The target is a PDZ domain-containing protein from a bony vertebrate, and the sequence used may cover just one domain of it.

Target sequence: MSCKTQGVLLLCHPVTWQPSKDGERLIGRILLNKRMKDGSVPRDSGALLGLKVVGGKMTESGRLCAFITKVRKGSLADTVGHLRPGDQVLEWNGRFLQGATFKEVYNIILESKPEPQVELVVSRPIG

The starting binder is an antibody Fv: VH: QVQLVQSGAEVKKPGASVKVSCKAFGYIDIRSIIHWVRQAPGQGLEWVGWIIPRSGRTNYAQKFQGRVTMTRDTSISTAYMELSRLRSDDTAVYYCARLNPSIIALDIWGQGTMVTVSS VL: DIQMTQSPSSVSASVGDRVTIACRASESIDNDLNWYQQRPGKAPQLLIYAASNLASGVPSRFSGSGSGTDFTLTINSLQPEDFATYYCQQYDWEPWTFGGGTKLEIK

Modelled complex:
């Protein structure tokens, strides 16, 4: 991890992974920036992001969870985030997705589509 | 009963602008999203984009980026679509439709607004 | 953009017939496909959502099937009110795109 301190806290890496407290999962913090070189956000920023998330999935733990179901080849989710189908999404732009229904997760993600970037926290089993 | 009622037909010259309204009746879900879809005479359906009335957030198909503006007035439950620099190939019926987020489908449609662009 | 190709573009049939309409996506869209019915001079109406689920109030003679790239709308025992144009529509990735439509005409 490298950071710069020039009077503003800067993100050091777009993607970091750390073991969970119990050592059974990897926790990823991923920043996906949709802005093009000219500063614009493409009209089809969903395909650029390339990520499908479905919330409201009841797991064996008895909790509603959100999971990545599709990653578009060549997208930011693929080439920058290295995200996989089956990854659990814990947070989307600071919004917690555990306990959220299918409809609630859909709306959270839809409202973020015009935004220039998305920050995810994901969980992936080790092994 | 949720119903979408649109403004009346418009005739415009090339280069002008048009603003179509879409008023919701019985509309109580603040998370509803309004989509706009158009249909040229004798042609199929073409997606224009959407607006989230509560926040005012929008997303437009690239084809319309820079020419379309979607707005709303929540005090009168009305969404608007304005299309500028009109061309003859913008002649179409313009529909507003409500997205049902539980099924991710356009389950309530306005009656449509015919916009004719002629020189 | 995901292109949606419908076939046939038109079909002639008689009341009581069974009709199938195909819709093909240019890439996998999983089951993120809706069907709409548009009667002449009217706005579209939702018919099928998520490839196979009937919308509220839609008669059971309509059914949808398929996943991935190939989808089918089937109408069993056509009724006079079924003569309309049918559109498939994907919502997997924006922009949302529609098929070119299939016009169902009385024979």

The site has two sides. One is a helix running from Phe102 to Lys113, which presents Tyr106 and Leu110 among polar residues and leads into Pro114 and Glu115. The other is a basic patch formed by Lys52 and Lys70, both in strands, and the loop residue Arg72. At the start, the heavy chain mainly covers the helix and the light chain faces the basic patch.

Numbering is sequential along each chain. Binder residues are marked heavy or light, and unmarked residues belong to the target. All structures and binding effects here come from computed models of the complex, not from measurements. Each mutant is built on and compared with the reference, the best design up to that point.

## Heavy R57Y

Heavy R57Y, in CDR-H2, is predicted to weaken binding. Heavy Arg57 lies against Glu111 and forms a salt bridge with Glu115, whereas the tyrosine mutant cannot be placed reliably on the target. The acidic end of the helix probably favors a positive side chain.

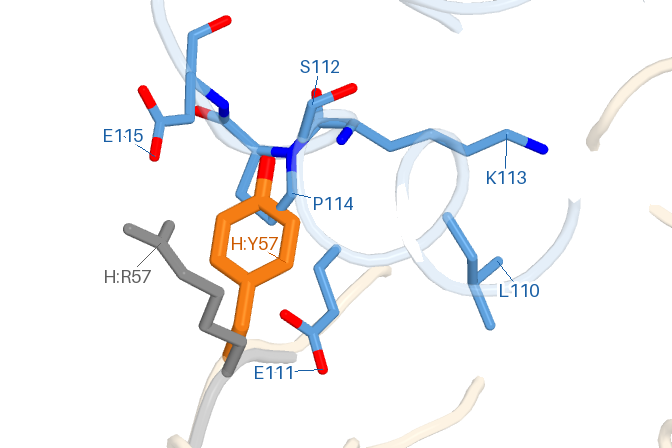
Heavy R57Y laid onto the reference pose near Glu111 and Glu115, with the old side chain gray, the new one orange and target residues blue. These views use one predicted model apiece and draw its polar contacts as dashes; a bond that most other predictions lack is treated as absent in the text.

## Heavy W50I

The heavy W50I mutant is a poorer predicted binder. In CDR-H2, heavy Trp50 spans Leu110, Lys113 and Pro114, and with isoleucine the binding geometry becomes uncertain. Hydrophobicity alone seems insufficient without the breadth of the indole ring.

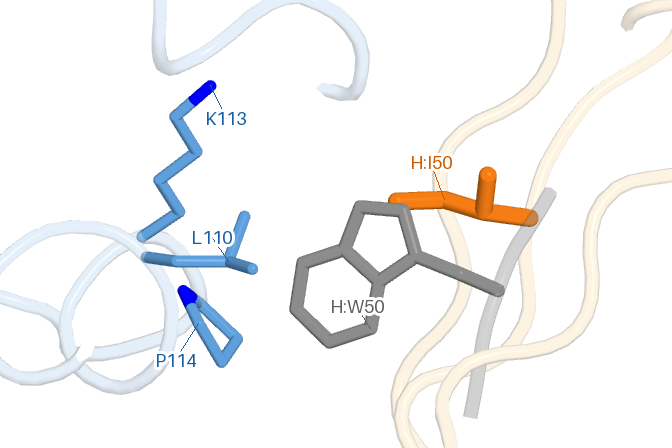
Heavy W50I beside Leu110, Lys113 and Pro114.

## Heavy T58V

Heavy T58V is predicted to be harmless, but brings no gain and is not kept. Threonine and valine both only graze Pro114 from this CDR-H2 position, so exchanging a hydroxyl for a methyl changes little that the target meets.

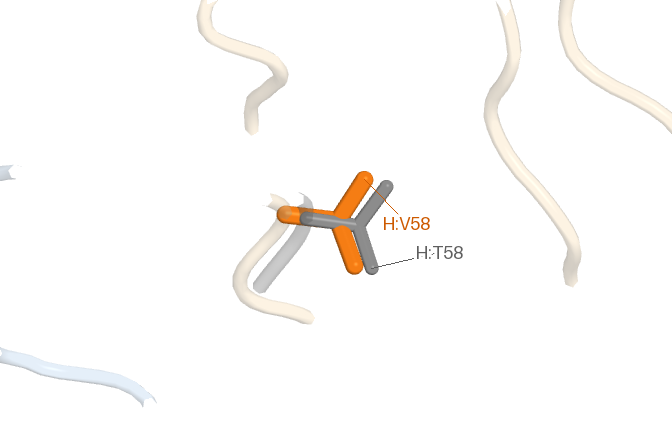
Heavy T58V, with no target residue close enough to draw.

## Heavy T58S

With heavy T58S the modelled interface improves, and this mutant becomes the reference. Serine has the same marginal contact with Pro114 as threonine, so the contacts do not explain the gain. Since threonine and valine are both beta-branched, removing the branch may ease the local conformation.

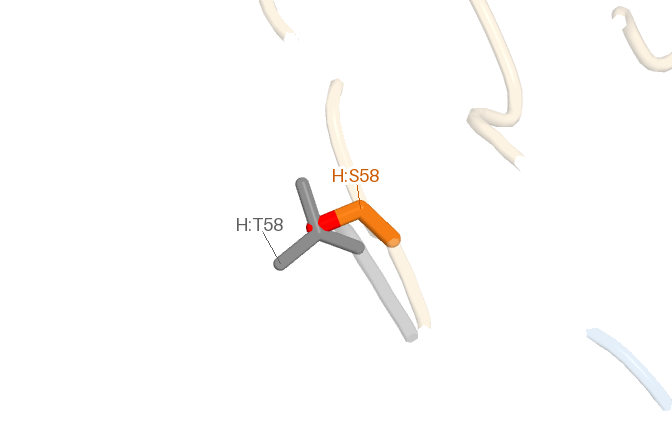
Heavy T58S, with no target residue in drawing range.

## Heavy R31Y

Heavy R31Y, in CDR-H1, is predicted to strengthen binding greatly and is carried forward. Heavy Arg31 only brushes Glu104 and Asn107. The tyrosine settles against Lys103, Glu104 and Asn107, and the position gains a backbone hydrogen bond to Asn107. A rigid, flat ring probably covers this polar stretch of helix better than a flexible arginine, whose charge may also be unwelcome near Lys103.

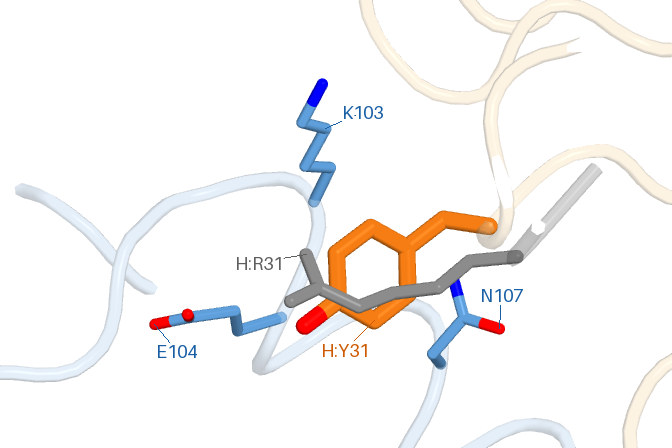
Heavy R31Y beside Lys103, Glu104 and Asn107.

## Heavy I104V

Predicted binding is essentially unchanged by heavy I104V, and the reference keeps isoleucine. Heavy Ile104, in CDR-H3, touches Phe102 and Tyr106, while the shorter valine reaches only Tyr106. The contact with Phe102 from this position appears dispensable.

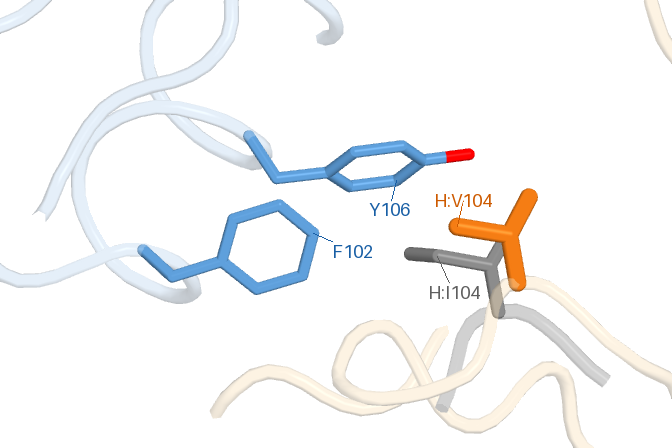
Heavy I104V beside Phe102 and Tyr106.

## Light D32P

The modelled interface deteriorates sharply with light D32P. Light Asp32, in CDR-L1, forms a salt bridge with Lys52, but proline holds no consistent contact with the target. The effect reaches the other chain, where heavy Tyr31 loses its backbone hydrogen bond to Asn107 and heavy Ile33 loses a contact with Tyr106. Proline restricts the backbone and lacks an amide hydrogen, so it may distort the loop and shift the whole Fv.

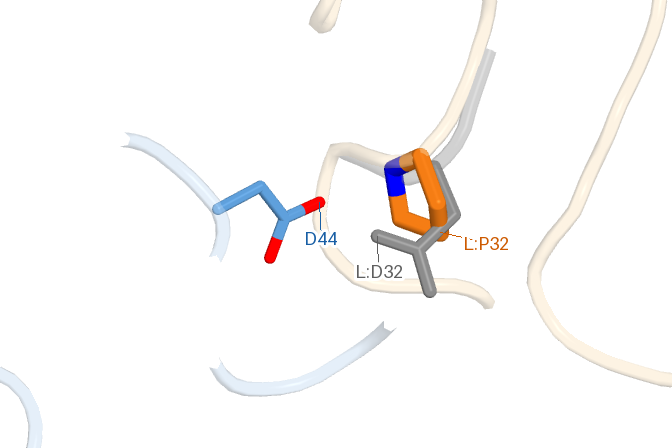
Light D32P near Asp44, with the reference binder laid onto the mutant's pose.

## Light E94F

Light E94F, in CDR-L3, is predicted to be harmful. Light Glu94 rests against Lys113 and pairs with its charge. Phenylalanine still touches Lys113 and also reaches Leu110, but the added nonpolar contact apparently does not repay the lost salt bridge.

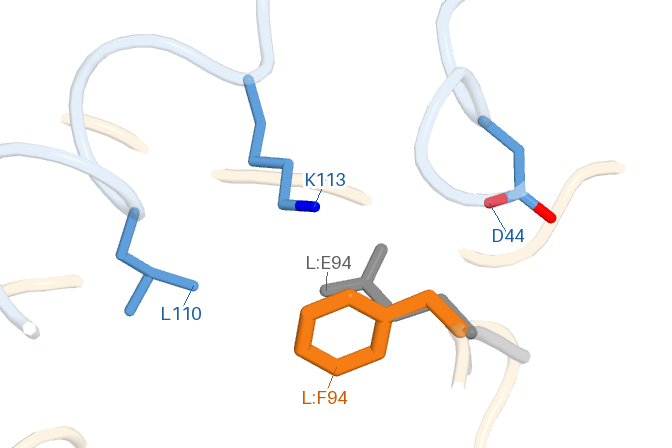
Light E94F with Asp44, Leu110 and Lys113.

## Heavy Y31L

Heavy Y31L gives a far poorer predicted binder. Leucine retains none of the tyrosine's hold on Lys103, Glu104 and Asn107, and the hydrogen bond from heavy Ser55 to Glu111 also disappears. With both arginine and leucine well behind tyrosine, the position seems to need more than length or hydrophobicity, most likely an aromatic face and perhaps its hydroxyl too.

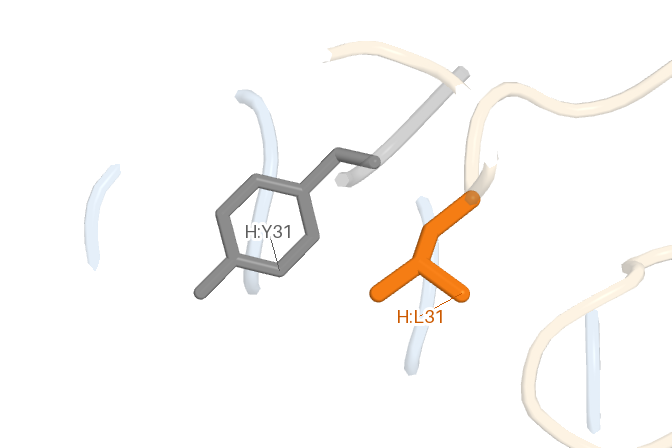
Heavy Y31L, with the reference binder laid onto the mutant's pose and no target residue near enough to draw.

## Heavy P101V

Heavy P101V is predicted to be helpful and joins heavy T58S and R31Y in the reference. Just before this mutation, heavy Pro101 in CDR-H3 contacts only Lys103. Valine meets Phe102, Lys103 and Tyr106, although heavy Ile33 gives up its contact with Tyr106. The branched side chain probably fits better against the helix's aromatic residues, and release from proline's backbone constraint may contribute.

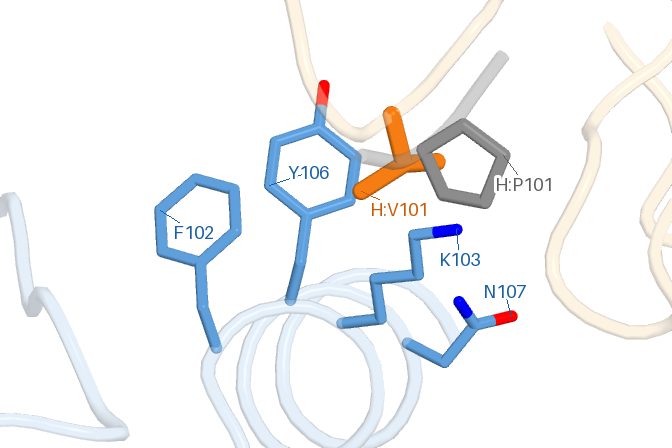
Heavy P101V beside Phe102, Lys103, Tyr106 and Asn107.

## Light W93R

Light W93R is predicted to weaken binding severely. From CDR-L3, light Trp93 covers Gly46, Ala47, Gly50, Leu51, Lys52, Lys70 and Arg72, while the arginine mutant yields no trustworthy arrangement of the complex. An indole can lie closely against small residues and the aliphatic stems of basic side chains. Arginine presumably sacrifices that fit while bringing positive charge into an already positive patch.

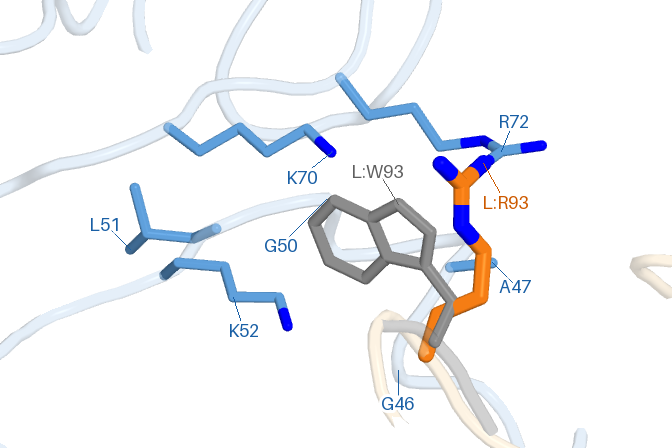
Light W93R laid onto the reference pose among Gly46, Ala47, Gly50, Leu51, Lys52, Lys70 and Arg72.

## Heavy L99K

The heavy L99K mutant is about as good a predicted binder as the reference, which stays. Lysine preserves the contact that heavy Leu99 makes with Tyr106 from CDR-H3 and adds a hydrogen bond to it. Meanwhile, heavy Tyr31 loses the hydrogen bonds it makes to Glu104 and Asn107 in the reference, so gain and loss may cancel.

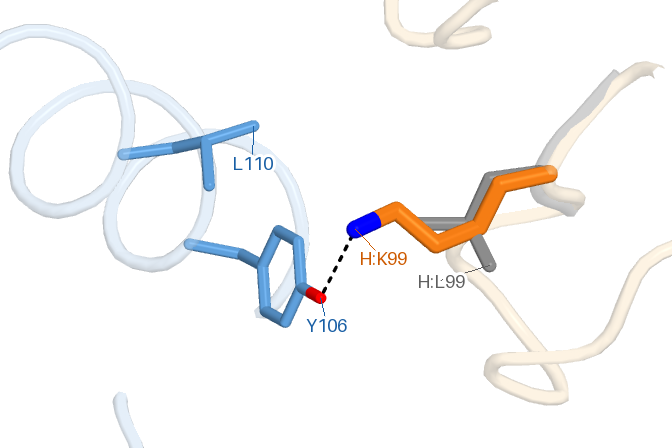
Heavy L99K beside Tyr106 and Leu110.

## Light D32Q

Light D32Q leaves predicted binding about where it was and is not adopted. The salt bridge to Lys52 gives way to a glancing contact, perhaps tolerated because light Asp92 also pairs with that lysine. This suggests that proline's large penalty at the same position comes from its effect on the backbone more than from the missing charge.

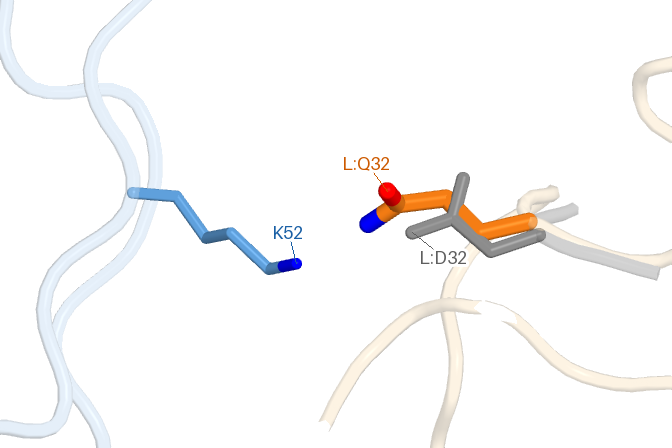
Light D32Q beside Lys52.

## Heavy I33Y

With heavy I33Y the modelled interface neither improves nor deteriorates, so isoleucine remains. Heavy Ile33, in CDR-H1, sits against Leu110. Tyrosine extends that contact to Tyr106 and Asn107 and hydrogen-bonds to the latter, but heavy Tyr31 loses its bonds to Glu104 and Asn107. The nearby tyrosines may compete for the same stretch of helix.

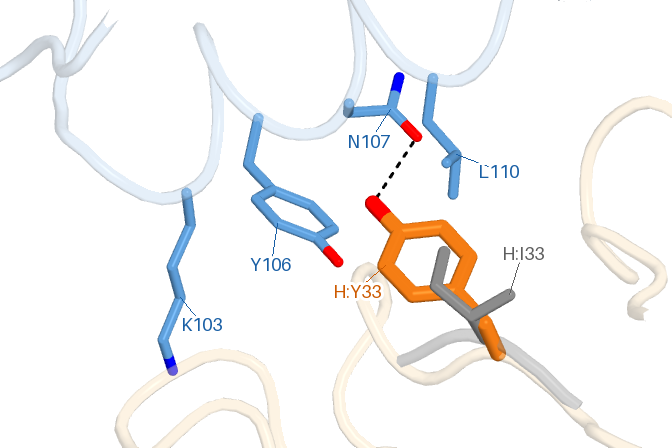
Heavy I33Y with Lys103, Tyr106, Asn107 and Leu110.

## Heavy N59R

Heavy N59R, in CDR-H2, is predicted to be neutral and is not kept. Heavy Asn59 hydrogen-bonds to the backbone of Arg43, whereas arginine bonds to Ser45 and lies along Lys113 and Pro114. Heavy Tyr31 loses its hydrogen bonds to Glu104 and Asn107, and light Trp93 parts from Gly46, which plausibly offsets the new contacts.

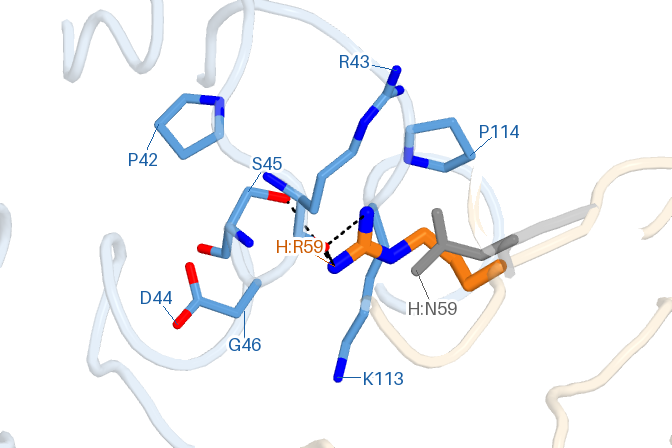
Heavy N59R with Pro42 through Gly46, Lys113 and Pro114.

## Light Y91R

Light Y91R makes no appreciable difference to predicted binding, and the reference stands. Either side chain only skims Lys52 from this CDR-L3 position, probably too lightly for the added charge to matter.

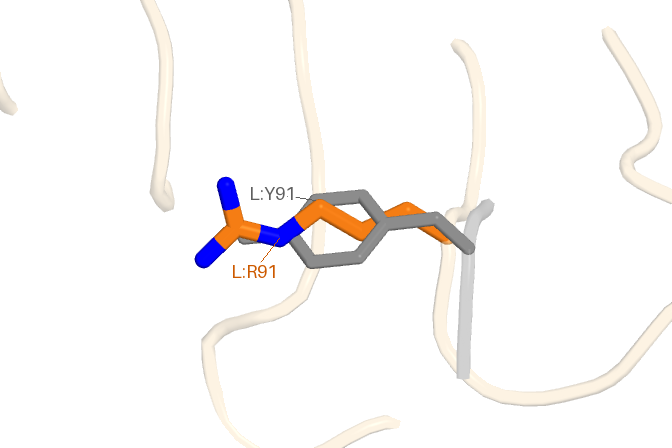
Light Y91R, with no target residue close enough to show.

## The final design and what the target favors

The best design carries heavy T58S, R31Y and P101V, and is a far better predicted binder than the start.

Final sequence: VH: QVQLVQSGAEVKKPGASVKVSCKAFGYIDIYSIIHWVRQAPGQGLEWVGWIIPRSGRSNYAQKFQGRVTMTRDTSISTAYMELSRLRSDDTAVYYCARLNVSIIALDIWGQGTMVTVSS VL: DIQMTQSPSSVSASVGDRVTIACRASESIDNDLNWYQQRPGKAPQLLIYAASNLASGVPSRFSGSGSGTDFTLTINSLQPEDFATYYCQQYDWEPWTFGGGTKLEIK

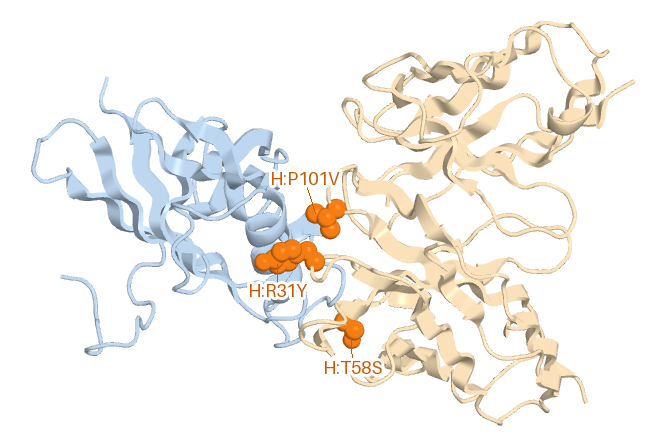
The whole final complex, with the target pale blue, the binder pale orange and the side chains changed by heavy R31Y, T58S and P101V as orange spheres.

Along the helix, the predictions favor tyrosine at heavy 31 against Lys103, Glu104 and Asn107, a compact hydrophobic residue such as valine at heavy 101 against Phe102 and Tyr106, and a broad tryptophan ring at heavy 50 over Leu110 and Lys113. At the helix's end they favor complementary charges, with heavy Arg57 for Glu115 and light Glu94 for Lys113. Serine is preferred at heavy 58, despite scarcely meeting the target.

On the basic patch, the models favor light Trp93 surrounded by acidic residues. Light Glu27, light Asp30 and light Asp92 form salt bridges there, though their individual worth is untested, and light 32 accepts glutamine as well as aspartate.

The predictions argue against proline at light 32, arginine at light 93, aliphatic replacements for the rings at heavy 31 and heavy 50, and aromatic replacements for the charges at heavy 57 and light 94. Extra contacts from heavy 33, heavy 59 or heavy 99 bring no predicted gain in mutants that also lose the hydrogen bonds of heavy Tyr31, so any new contact is best weighed against what it displaces elsewhere.